A phenylalanine on a helix of the target, the ribosomal processing cysteine protease Prp from Erysipelotrichaceae, is the landmark of this binding site. Two helices of an 82-residue minibinder meet its aromatic ring.

Target sequence: MIKVILTYHEDQVSSIQITGHAQSGPYGQDIVCAGVSVASIGALNALDVLCHEDCDLQMQDNQIDIQVLNYTDNVQNSLDFLRIQLETVREKYPQSIQITRKEV

Starting binder: SLAEYLKAFDNIDALQLVFDIIEEIIDKYKGDEDILNDALNFAALTLALGEYSKNPKAKKMVRKRSEELLKAIREKLEALKQ

A model of the two together, with the target as the first chain:
Amino acid sequence: MIKVILTYHEDQVSSIQITGHAQSGPYGQDIVCAGVSVASIGALNALDVLCHEDCDLQMQDNQIDIQVLNYTDNVQNSLDFLRIQLETVREKYPQSIQITRKEV
Amino acid sequence: SLAEYLKAFDNIDALQLVFDIIEEIIDKYKGDEDILNDALNFAALTLALGEYSKNPKAKKMVRKRSEELLKAIREKLEALKQ
């Protein structure tokens, strides 16, 4: 199961954590994991190029951590795009991905 | 991390899923210039990186669908300026 934790501060994305996207599993789970990896790593690359100093980006084999340092419009737009992609995956595969919202 | 991203370009079913979700997004958010620009950047990136795929079917599919996305997104962005 892919697990996404979205943390918000005053309606702005503060952090995104993604786990379980590198796991092997049943056929349908493997495809969702690979799709989430493509979306997430693409987002990390865009943030690194466009918003390098505005986020702390950490990537491990089975965990991606994005922590917002500076709440700029570009950071929020990029993270909203990633969120929308993850939510669209959940609509198609609700048993393969869990998305949790937290407030801080 | 780039090496891990490039491995995904060998998995044709995963790539088709990603392209399918982006196509849904650009249709649903066709009035949102920021989302369309993000999708444009995605399509440009996949077009460039898809050439490194070791799977010939995936490489051909990524090239075709990335080019189709770029065209569709540019048309939607032009429509917003009118």
């Amino acid at each position: 199961m892919i697990k996404v934790i979205l943390t918000y501060h005053e309606d702005q994305v503060s952090s995104i954590q993604i786990t379980g996207h590198a796991q092997s599993g049943p056929y349908g789970q493997d495809i969702v994991c690979a799709g989430v990896s493509v979306a997430s790593i693409g987002a990390l690359n865009a943030l690194d190029v466009l918003c390098h100093e505005d986020c702390d980006l950490q990537m491990q084999d089975n965990q991606i951590d994005i922590q917002v340092l500076n709440y700029t419009d570009n950071v929020q737009n990029s993270l909203d795009f990633l969120r929308i992609q993850l939510e669209t995956v959940r609509e198609k595969y609700p048993q393969s991905i869990q998305i949790t919202r937290k407030e801080v | 991390s780039l090496a891990e991203y490039l491995k995904a370009f060998d998995n044709i079913d995963a790539l088709q899923l990603v392209f399918d979700i982006i196509e849904e997004i650009i249709d649903k958010y066709k009035g949102d210039e920021d989302i369309l620009n993000d999708a444009l950047n995605f399509a440009a990136l996949t077009l460039a990186l898809g050439e490194y795929s070791k799977n010939p079917k995936a490489k051909k599919m990524v090239r075709k669908r990335s080019e189709e996305l770029l065209k569709a997104i540019r048309e939607k962005l032009e429509a917003l300026k009118q």

All structures and binding effects here are computed, and it would take experiments to confirm them. Each variant makes one swap in the parent, meaning the best design so far, and is compared with it.

## Asp34 to Gly

Does the binder's third helix need a side chain at position 34?

Prediction: With Asp34 changed to Gly, predicted affinity falls. Aspartate rests against the target's Asn77 and hydrogen bonds to it, whereas glycine hardly reaches it. The lost contact may matter, as may glycine's tendency to loosen a helix.

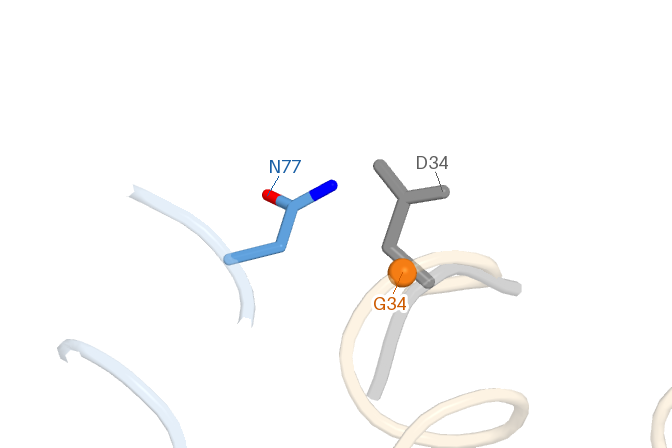
Asp34 to Gly beside target Asn77, with the old side chain gray, the new residue orange and the target blue. Throughout, dashed lines are the polar contacts of just the one model drawn; the description keeps to bonds found in a majority of the models.

## Asn41 to Met

What happens when Asn41, further along the same helix, becomes a nonpolar Met?

Prediction: The predicted effect is negative. Asparagine only grazes the target's Leu50, while methionine settles against it. Pairing two nonpolar side chains is usually favorable, so the contacts do not explain the loss.

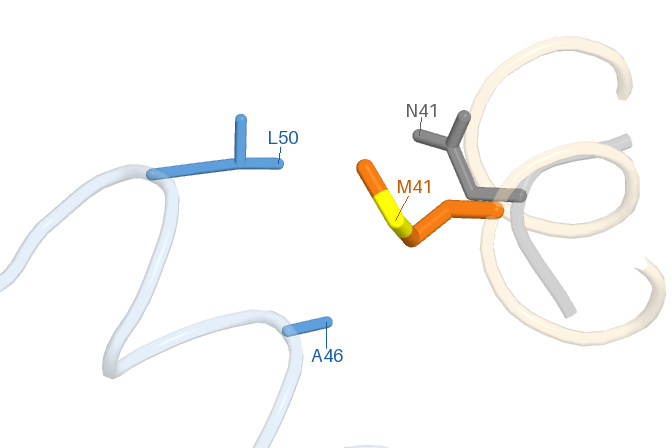
Asn41 to Met, with target Ala46 and Leu50.

## Asp38 to Trp

How does the third helix fare with a large aromatic Trp in place of Asp38?

Prediction: Predicted affinity falls. Aspartate lies against the landmark ring, the target's Phe81. Tryptophan keeps that contact and spreads to Leu50, Cys51, Asn74, Asn77 and Ser78. The binder's Asn41 and Phe42 also gain packing, but its Ile21 leaves the target's Lys92. The bulky ring may shift how the binder sits, at a cost that extra contact cannot repay.

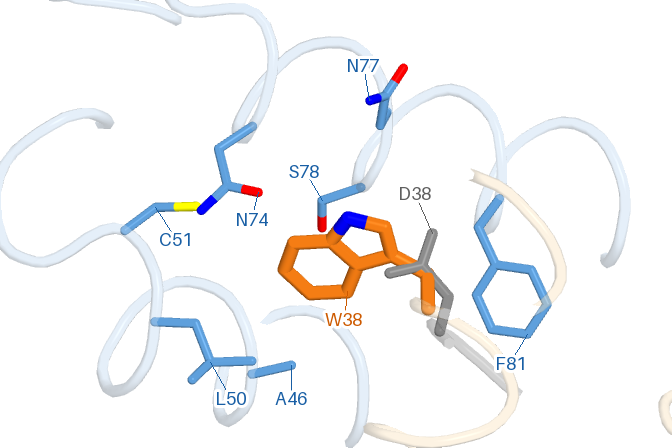
Asp38 to Trp among target Leu50, Cys51, Asn74, Asn77, Ser78 and Phe81.

## Leu45 to Ala

What comes of trimming Leu45, also on the third helix, to Ala?

Prediction: Predicted affinity rises, and this variant becomes the parent. Leucine only brushes the target's Gly42 and Asn45, yet alanine sits snugly on both. A glycine leaves a helix surface flat, and removing leucine probably allows a closer approach.

The binder's first helix adjusts too. Tyr5 trades the target's Gly42 for Ile64 and a hydrogen bond to the Gln60 backbone, Phe9 reaches the target's Val38, and Glu4 leaves its Met59.

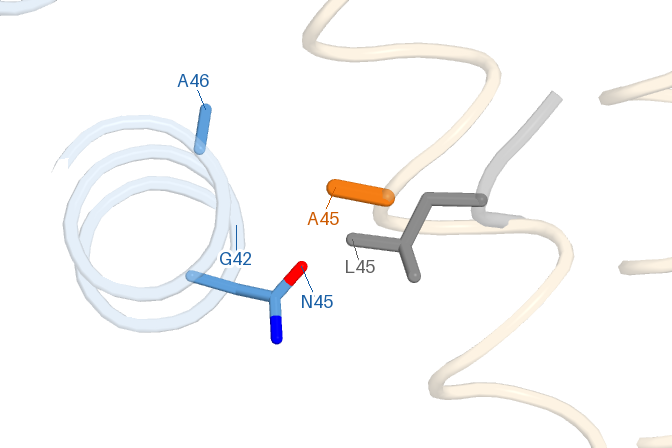
Leu45 to Ala opposite target Gly42, Asn45 and Ala46.

## Thr46 to Ile

The binder's Thr46 has no steady contact with the target. Does changing it to Ile matter?

Prediction: The swap has a positive predicted effect and joins Ala45 in the parent. Isoleucine makes only glancing contact with the target's Val38 and Gly42, and elsewhere the binder's Glu24 comes near the like-charged Glu91. These contacts explain little. Isoleucine may suit the nonpolar surroundings, or the helix itself, better than threonine.

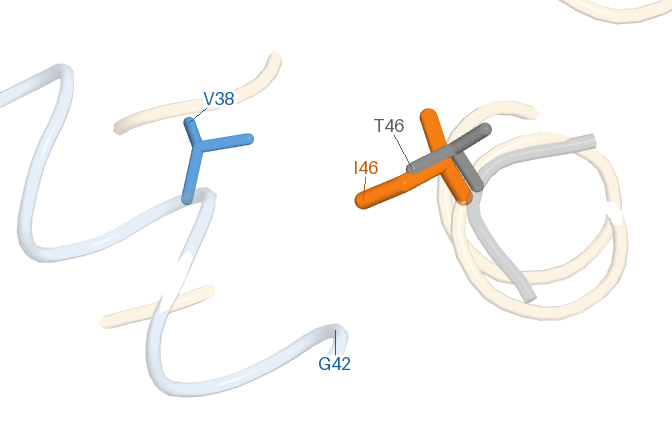
Thr46 to Ile near target Val38 and Gly42.

## Ile21 to Glu

How does the second helix respond when Ile21 becomes a charged Glu?

Prediction: Predicted affinity holds about level, so Ile21 stays. Isoleucine lies against the target's Thr88, Val89 and Lys92. Glutamate keeps Thr88, loses Val89 and forms a salt bridge with Lys92. The charge pair may simply offset the lost nonpolar packing.

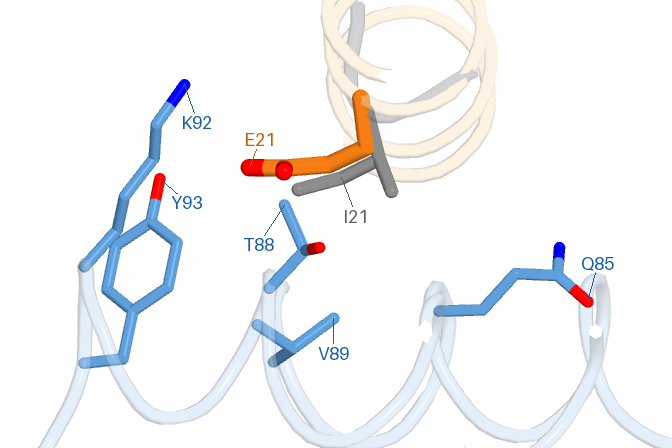
Ile21 to Glu, with target Thr88, Val89 and Lys92.

## Val18 to Gln

What if Val18, a turn earlier, becomes a longer, polar Gln?

Prediction: The predicted effect is negative. Valine fits against the target's Gly35 and Val38. Glutamine keeps Val38, moves from Gly35 to Ala39 and hydrogen bonds to Gln85. That bond probably fails to repay the cost of taking an amide out of water and placing it on a largely nonpolar surface.

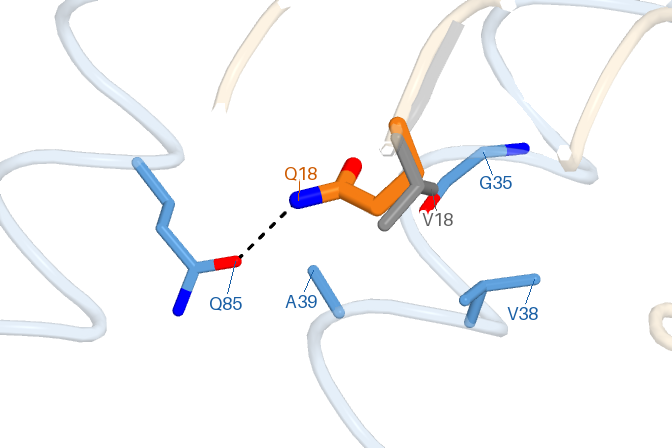
Val18 to Gln among target Gly35, Val38, Ala39 and Gln85.

## Asp34 to Glu

Does the same charge on a longer arm, Asp34 to Glu, make a difference?

Prediction: There is little change in predicted affinity. In this parent, aspartate touches the target's Asn77 without a hydrogen bond. Glutamate adds one, while the binder's Leu2 loses the target's Met59. A bond that competes with water may be worth little.

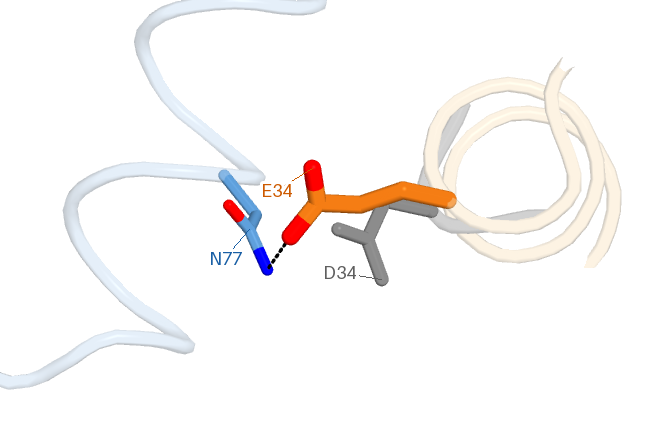
Asp34 to Glu beside target Asn77.

## Asp34 to Tyr

And if Asp34 gives up its charge for an aromatic Tyr?

Prediction: The predicted effect is roughly neutral. Tyrosine leans on the target's Asn77 just as aspartate does, which suggests that this position does not depend on a negative charge.

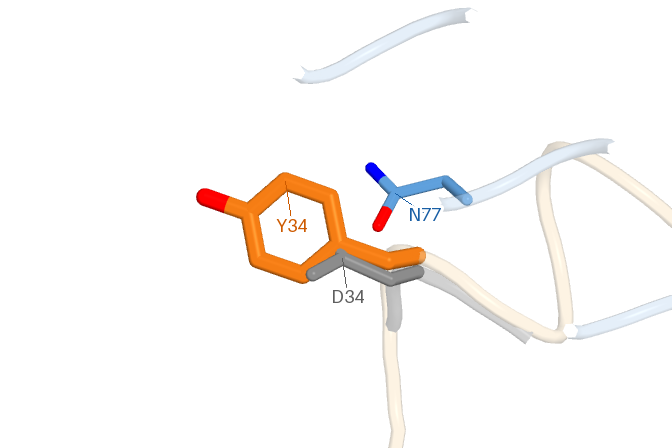
Asp34 to Tyr beside target Asn77.

## Asp38 to Ala

What does a small, uncharged Ala do in place of the binder's Asp38?

Prediction: Predicted affinity rises, and Ala38 is carried forward with Ala45 and Ile46. Both aspartate and alanine touch the target's Asn77 and Phe81. Around that ring, the binder's Ile25 gains contact and its Ile35 loses it.

A likely reason for the gain is that alanine removes a charge from beside a nonpolar ring while favoring the helix. Tryptophan also removes the charge but fares worse than aspartate, so size seems to count as well.

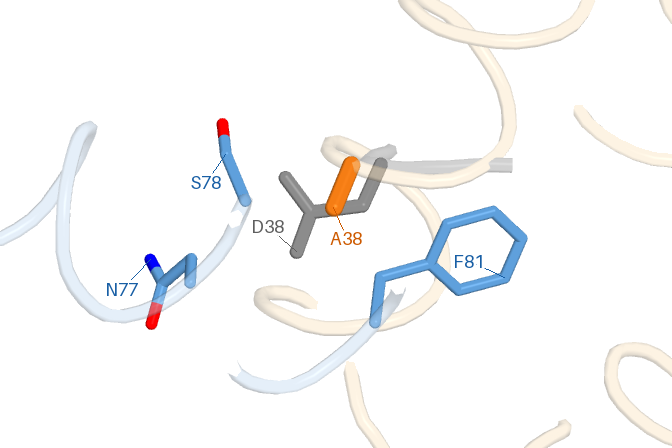
Asp38 to Ala, with target Asn77, Ser78 and Phe81.

## Ile21 to Trp

What follows from enlarging the binder's Ile21 to Trp?

Prediction: Predicted affinity is about unchanged, and the parent stands. Tryptophan keeps the target's Val89, gives up Thr88 and Lys92, reaches Gly35 and hydrogen bonds to Gln85. Taken with the glutamate variant, this suggests that position 21 has several comparable ways to meet the target.

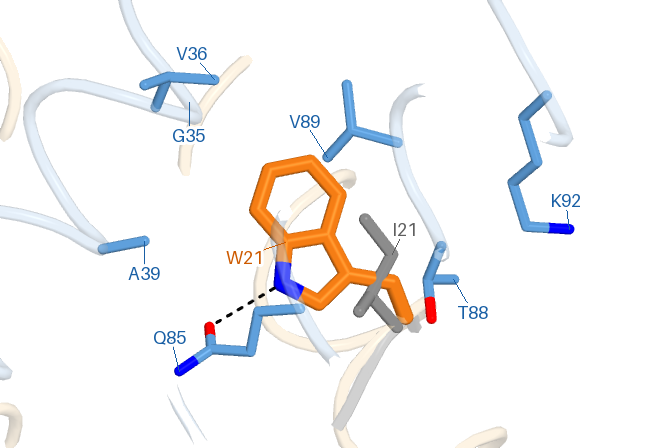
Ile21 to Trp among target Gly35, Gln85, Thr88, Val89 and Lys92.

## Ala45 to Gly

What happens when the binder's Ala45 shrinks further, to Gly?

Prediction: The swap leaves predicted affinity about where it was. Alanine nestles against the target's Gly42, Asn45 and Ala46, while glycine merely skims Asn45. The binder's Asn41 picks up the target's Leu50. Alanine's methyl contacts appear to be dispensable.

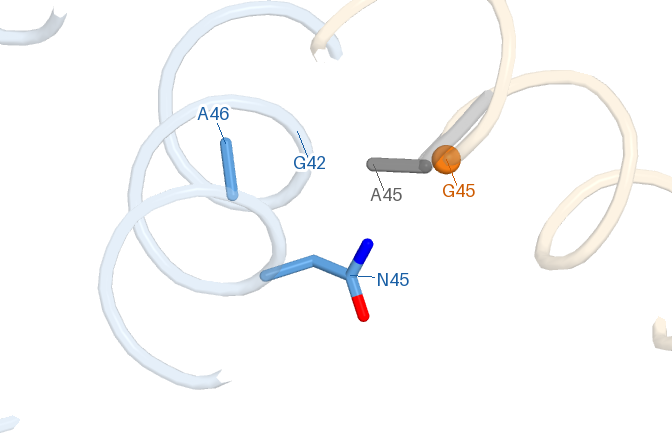
Ala45 to Gly opposite target Gly42, Asn45 and Ala46.

## Ala45 to Gln

And in the other direction, from Ala45 to Gln?

Prediction: The predicted effect is again neutral, so alanine stays. Glutamine touches the target's Asn45 and Ala46 but not Gly42. Smallness alone therefore cannot explain this position. Leucine's drawback may be its branched shape, where a flexible glutamine can bend aside.

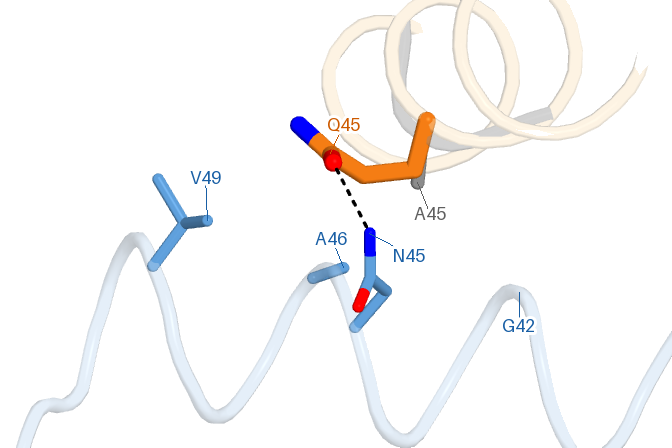
Ala45 to Gln, with target Gly42, Asn45, Ala46 and Val49.

## Tyr5 to Thr

How does the first helix fare when Tyr5 becomes Thr?

Prediction: Predicted affinity hardly moves, and the swap is not kept. Tyrosine contacts the target's His21, Ser37, Ile41, Met59, Asp61 and Ile64, with hydrogen bonds to His21 and the Gln60 backbone. Threonine retains only Ile41 and Met59, and the binder's Leu2 loses both. The contacts do not explain why so much can go at no apparent cost.

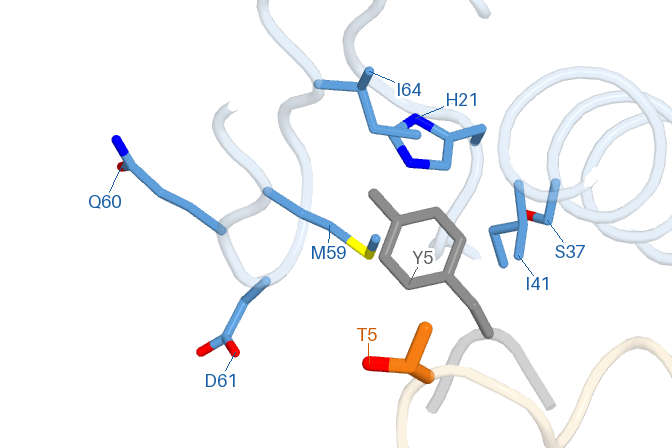
Tyr5 to Thr among target His21, Ser37, Ile41, Met59, Gln60, Asp61 and Ile64.

## Asp34 to Arg

What does reversing a charge, Asp34 to Arg, do?

Prediction: The variant is about level with its parent in predicted affinity. Arginine stays against the target's Asn77, hydrogen bonds to it and adds a salt bridge to Asp80. Acidic, aromatic and basic residues all serve here, so glycine's penalty probably comes from having no side chain to touch Asn77 or steady the helix.

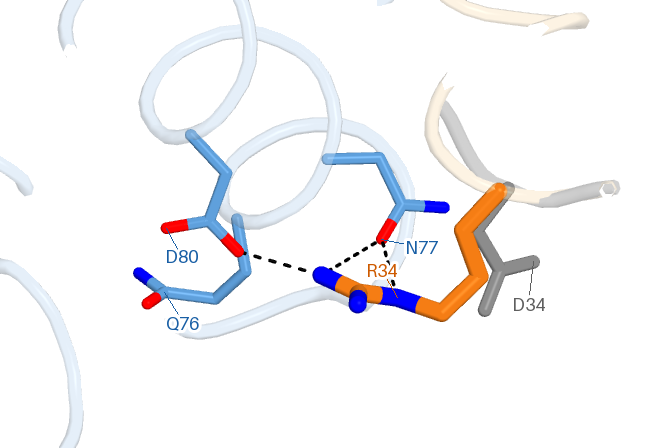
Asp34 to Arg near target Gln76, Asn77 and Asp80.

## Ile22 to Val

Does removing one carbon from the second helix, Ile22 to Val, register?

Prediction: No clear change in affinity is predicted. Isoleucine touches the target's Phe81 and Gln85, while valine reaches only Phe81. Keeping a nonpolar group on the ring may be enough.

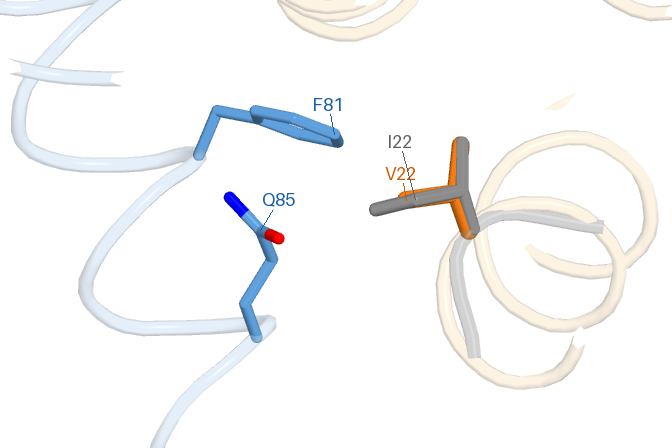
Ile22 to Val, with target Phe81 and Gln85.

## Ala39 to Phe

The binder's Ala39 faces the target's Phe81. What if it becomes a Phe too?

Prediction: Predicted affinity falls sharply. The new ring touches Phe81, as alanine does, but the binder's Ile22 and Ile25 both lose their hold on that residue. The added bulk probably wedges the second helix away from a patch it shares with the third.

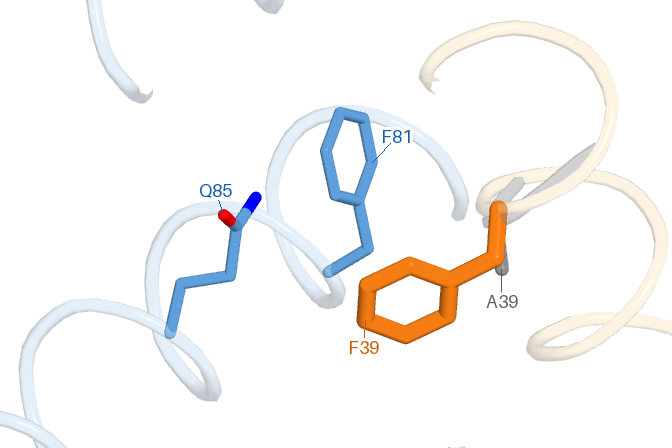
Ala39 to Phe, with target Phe81 and Gln85.

## Asp13 to Leu

What is the effect of changing Asp13, early in the second helix, to a nonpolar Leu?

Prediction: Predicted affinity stays much the same. Either side chain rests on the target's Ile31. Leucine looks the better chemical match, but this spot may be too exposed to reward it.

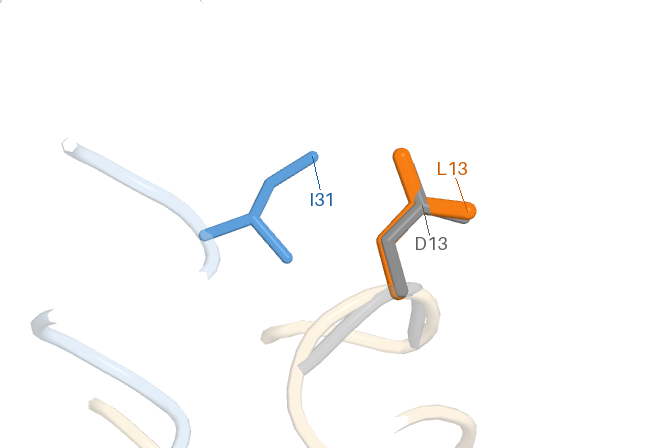
Asp13 to Leu beside target Ile31.

## Ala14 to Asn

How does its neighbor Ala14 take a swap to Asn?

Prediction: The predicted effect is negative. Both residues contact the target's Ala34, but with asparagine the binder's Leu17 replaces Asp13 against the target's Ile31. A larger, polar group may fit poorly where two alanines meet, and asparagine is also less at home in a helix.

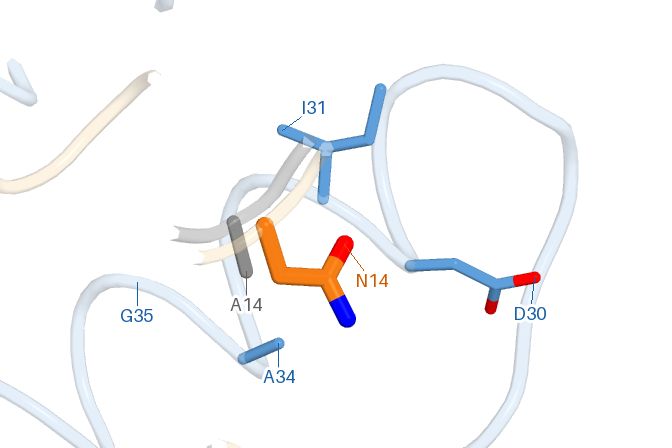
Ala14 to Asn near target Asp30, Ile31, Ala34 and Gly35.

## What the target wants

The best design overall combines Leu45 to Ala, Thr46 to Ile and Asp38 to Ala. Its predicted binding is far better than that of the starting binder, and its interface is modelled with confidence.

Final binder: SLAEYLKAFDNIDALQLVFDIIEEIIDKYKGDEDILNAALNFAAAILALGEYSKNPKAKKMVRKRSEELLKAIREKLEALKQ

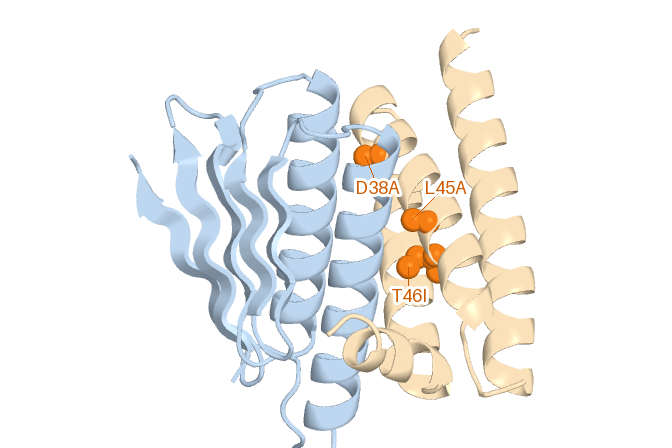
The final complex, with the target pale blue, the binder pale orange and the changed side chains Ala38, Ala45 and Ile46 as orange spheres.

The predictions favor a close, nonpolar fit around the target's Phe81. Small residues at binder positions 38 and 39 share the ring with Ile22, Ile25 and Phe42, and valine also serves at 22. Along the target helix running from Ala34 to Ala46, they favor compact nonpolar residues at binder positions 14 and 18, alanine over leucine at 45, where glycine and glutamine also serve, and isoleucine over threonine at 46.

Binder positions 5, 13 and 21 touch the target but tolerate the alternatives tried, as does 34 apart from glycine. The choices to avoid are large aromatics at 38 and especially 39, aspartate at 38, polar amides at 14 and 18, and methionine at 41. Extra hydrogen bonds and salt bridges from the swapped side chains bring no predicted gain on this surface, which appears to reward helices that lie close without crowding.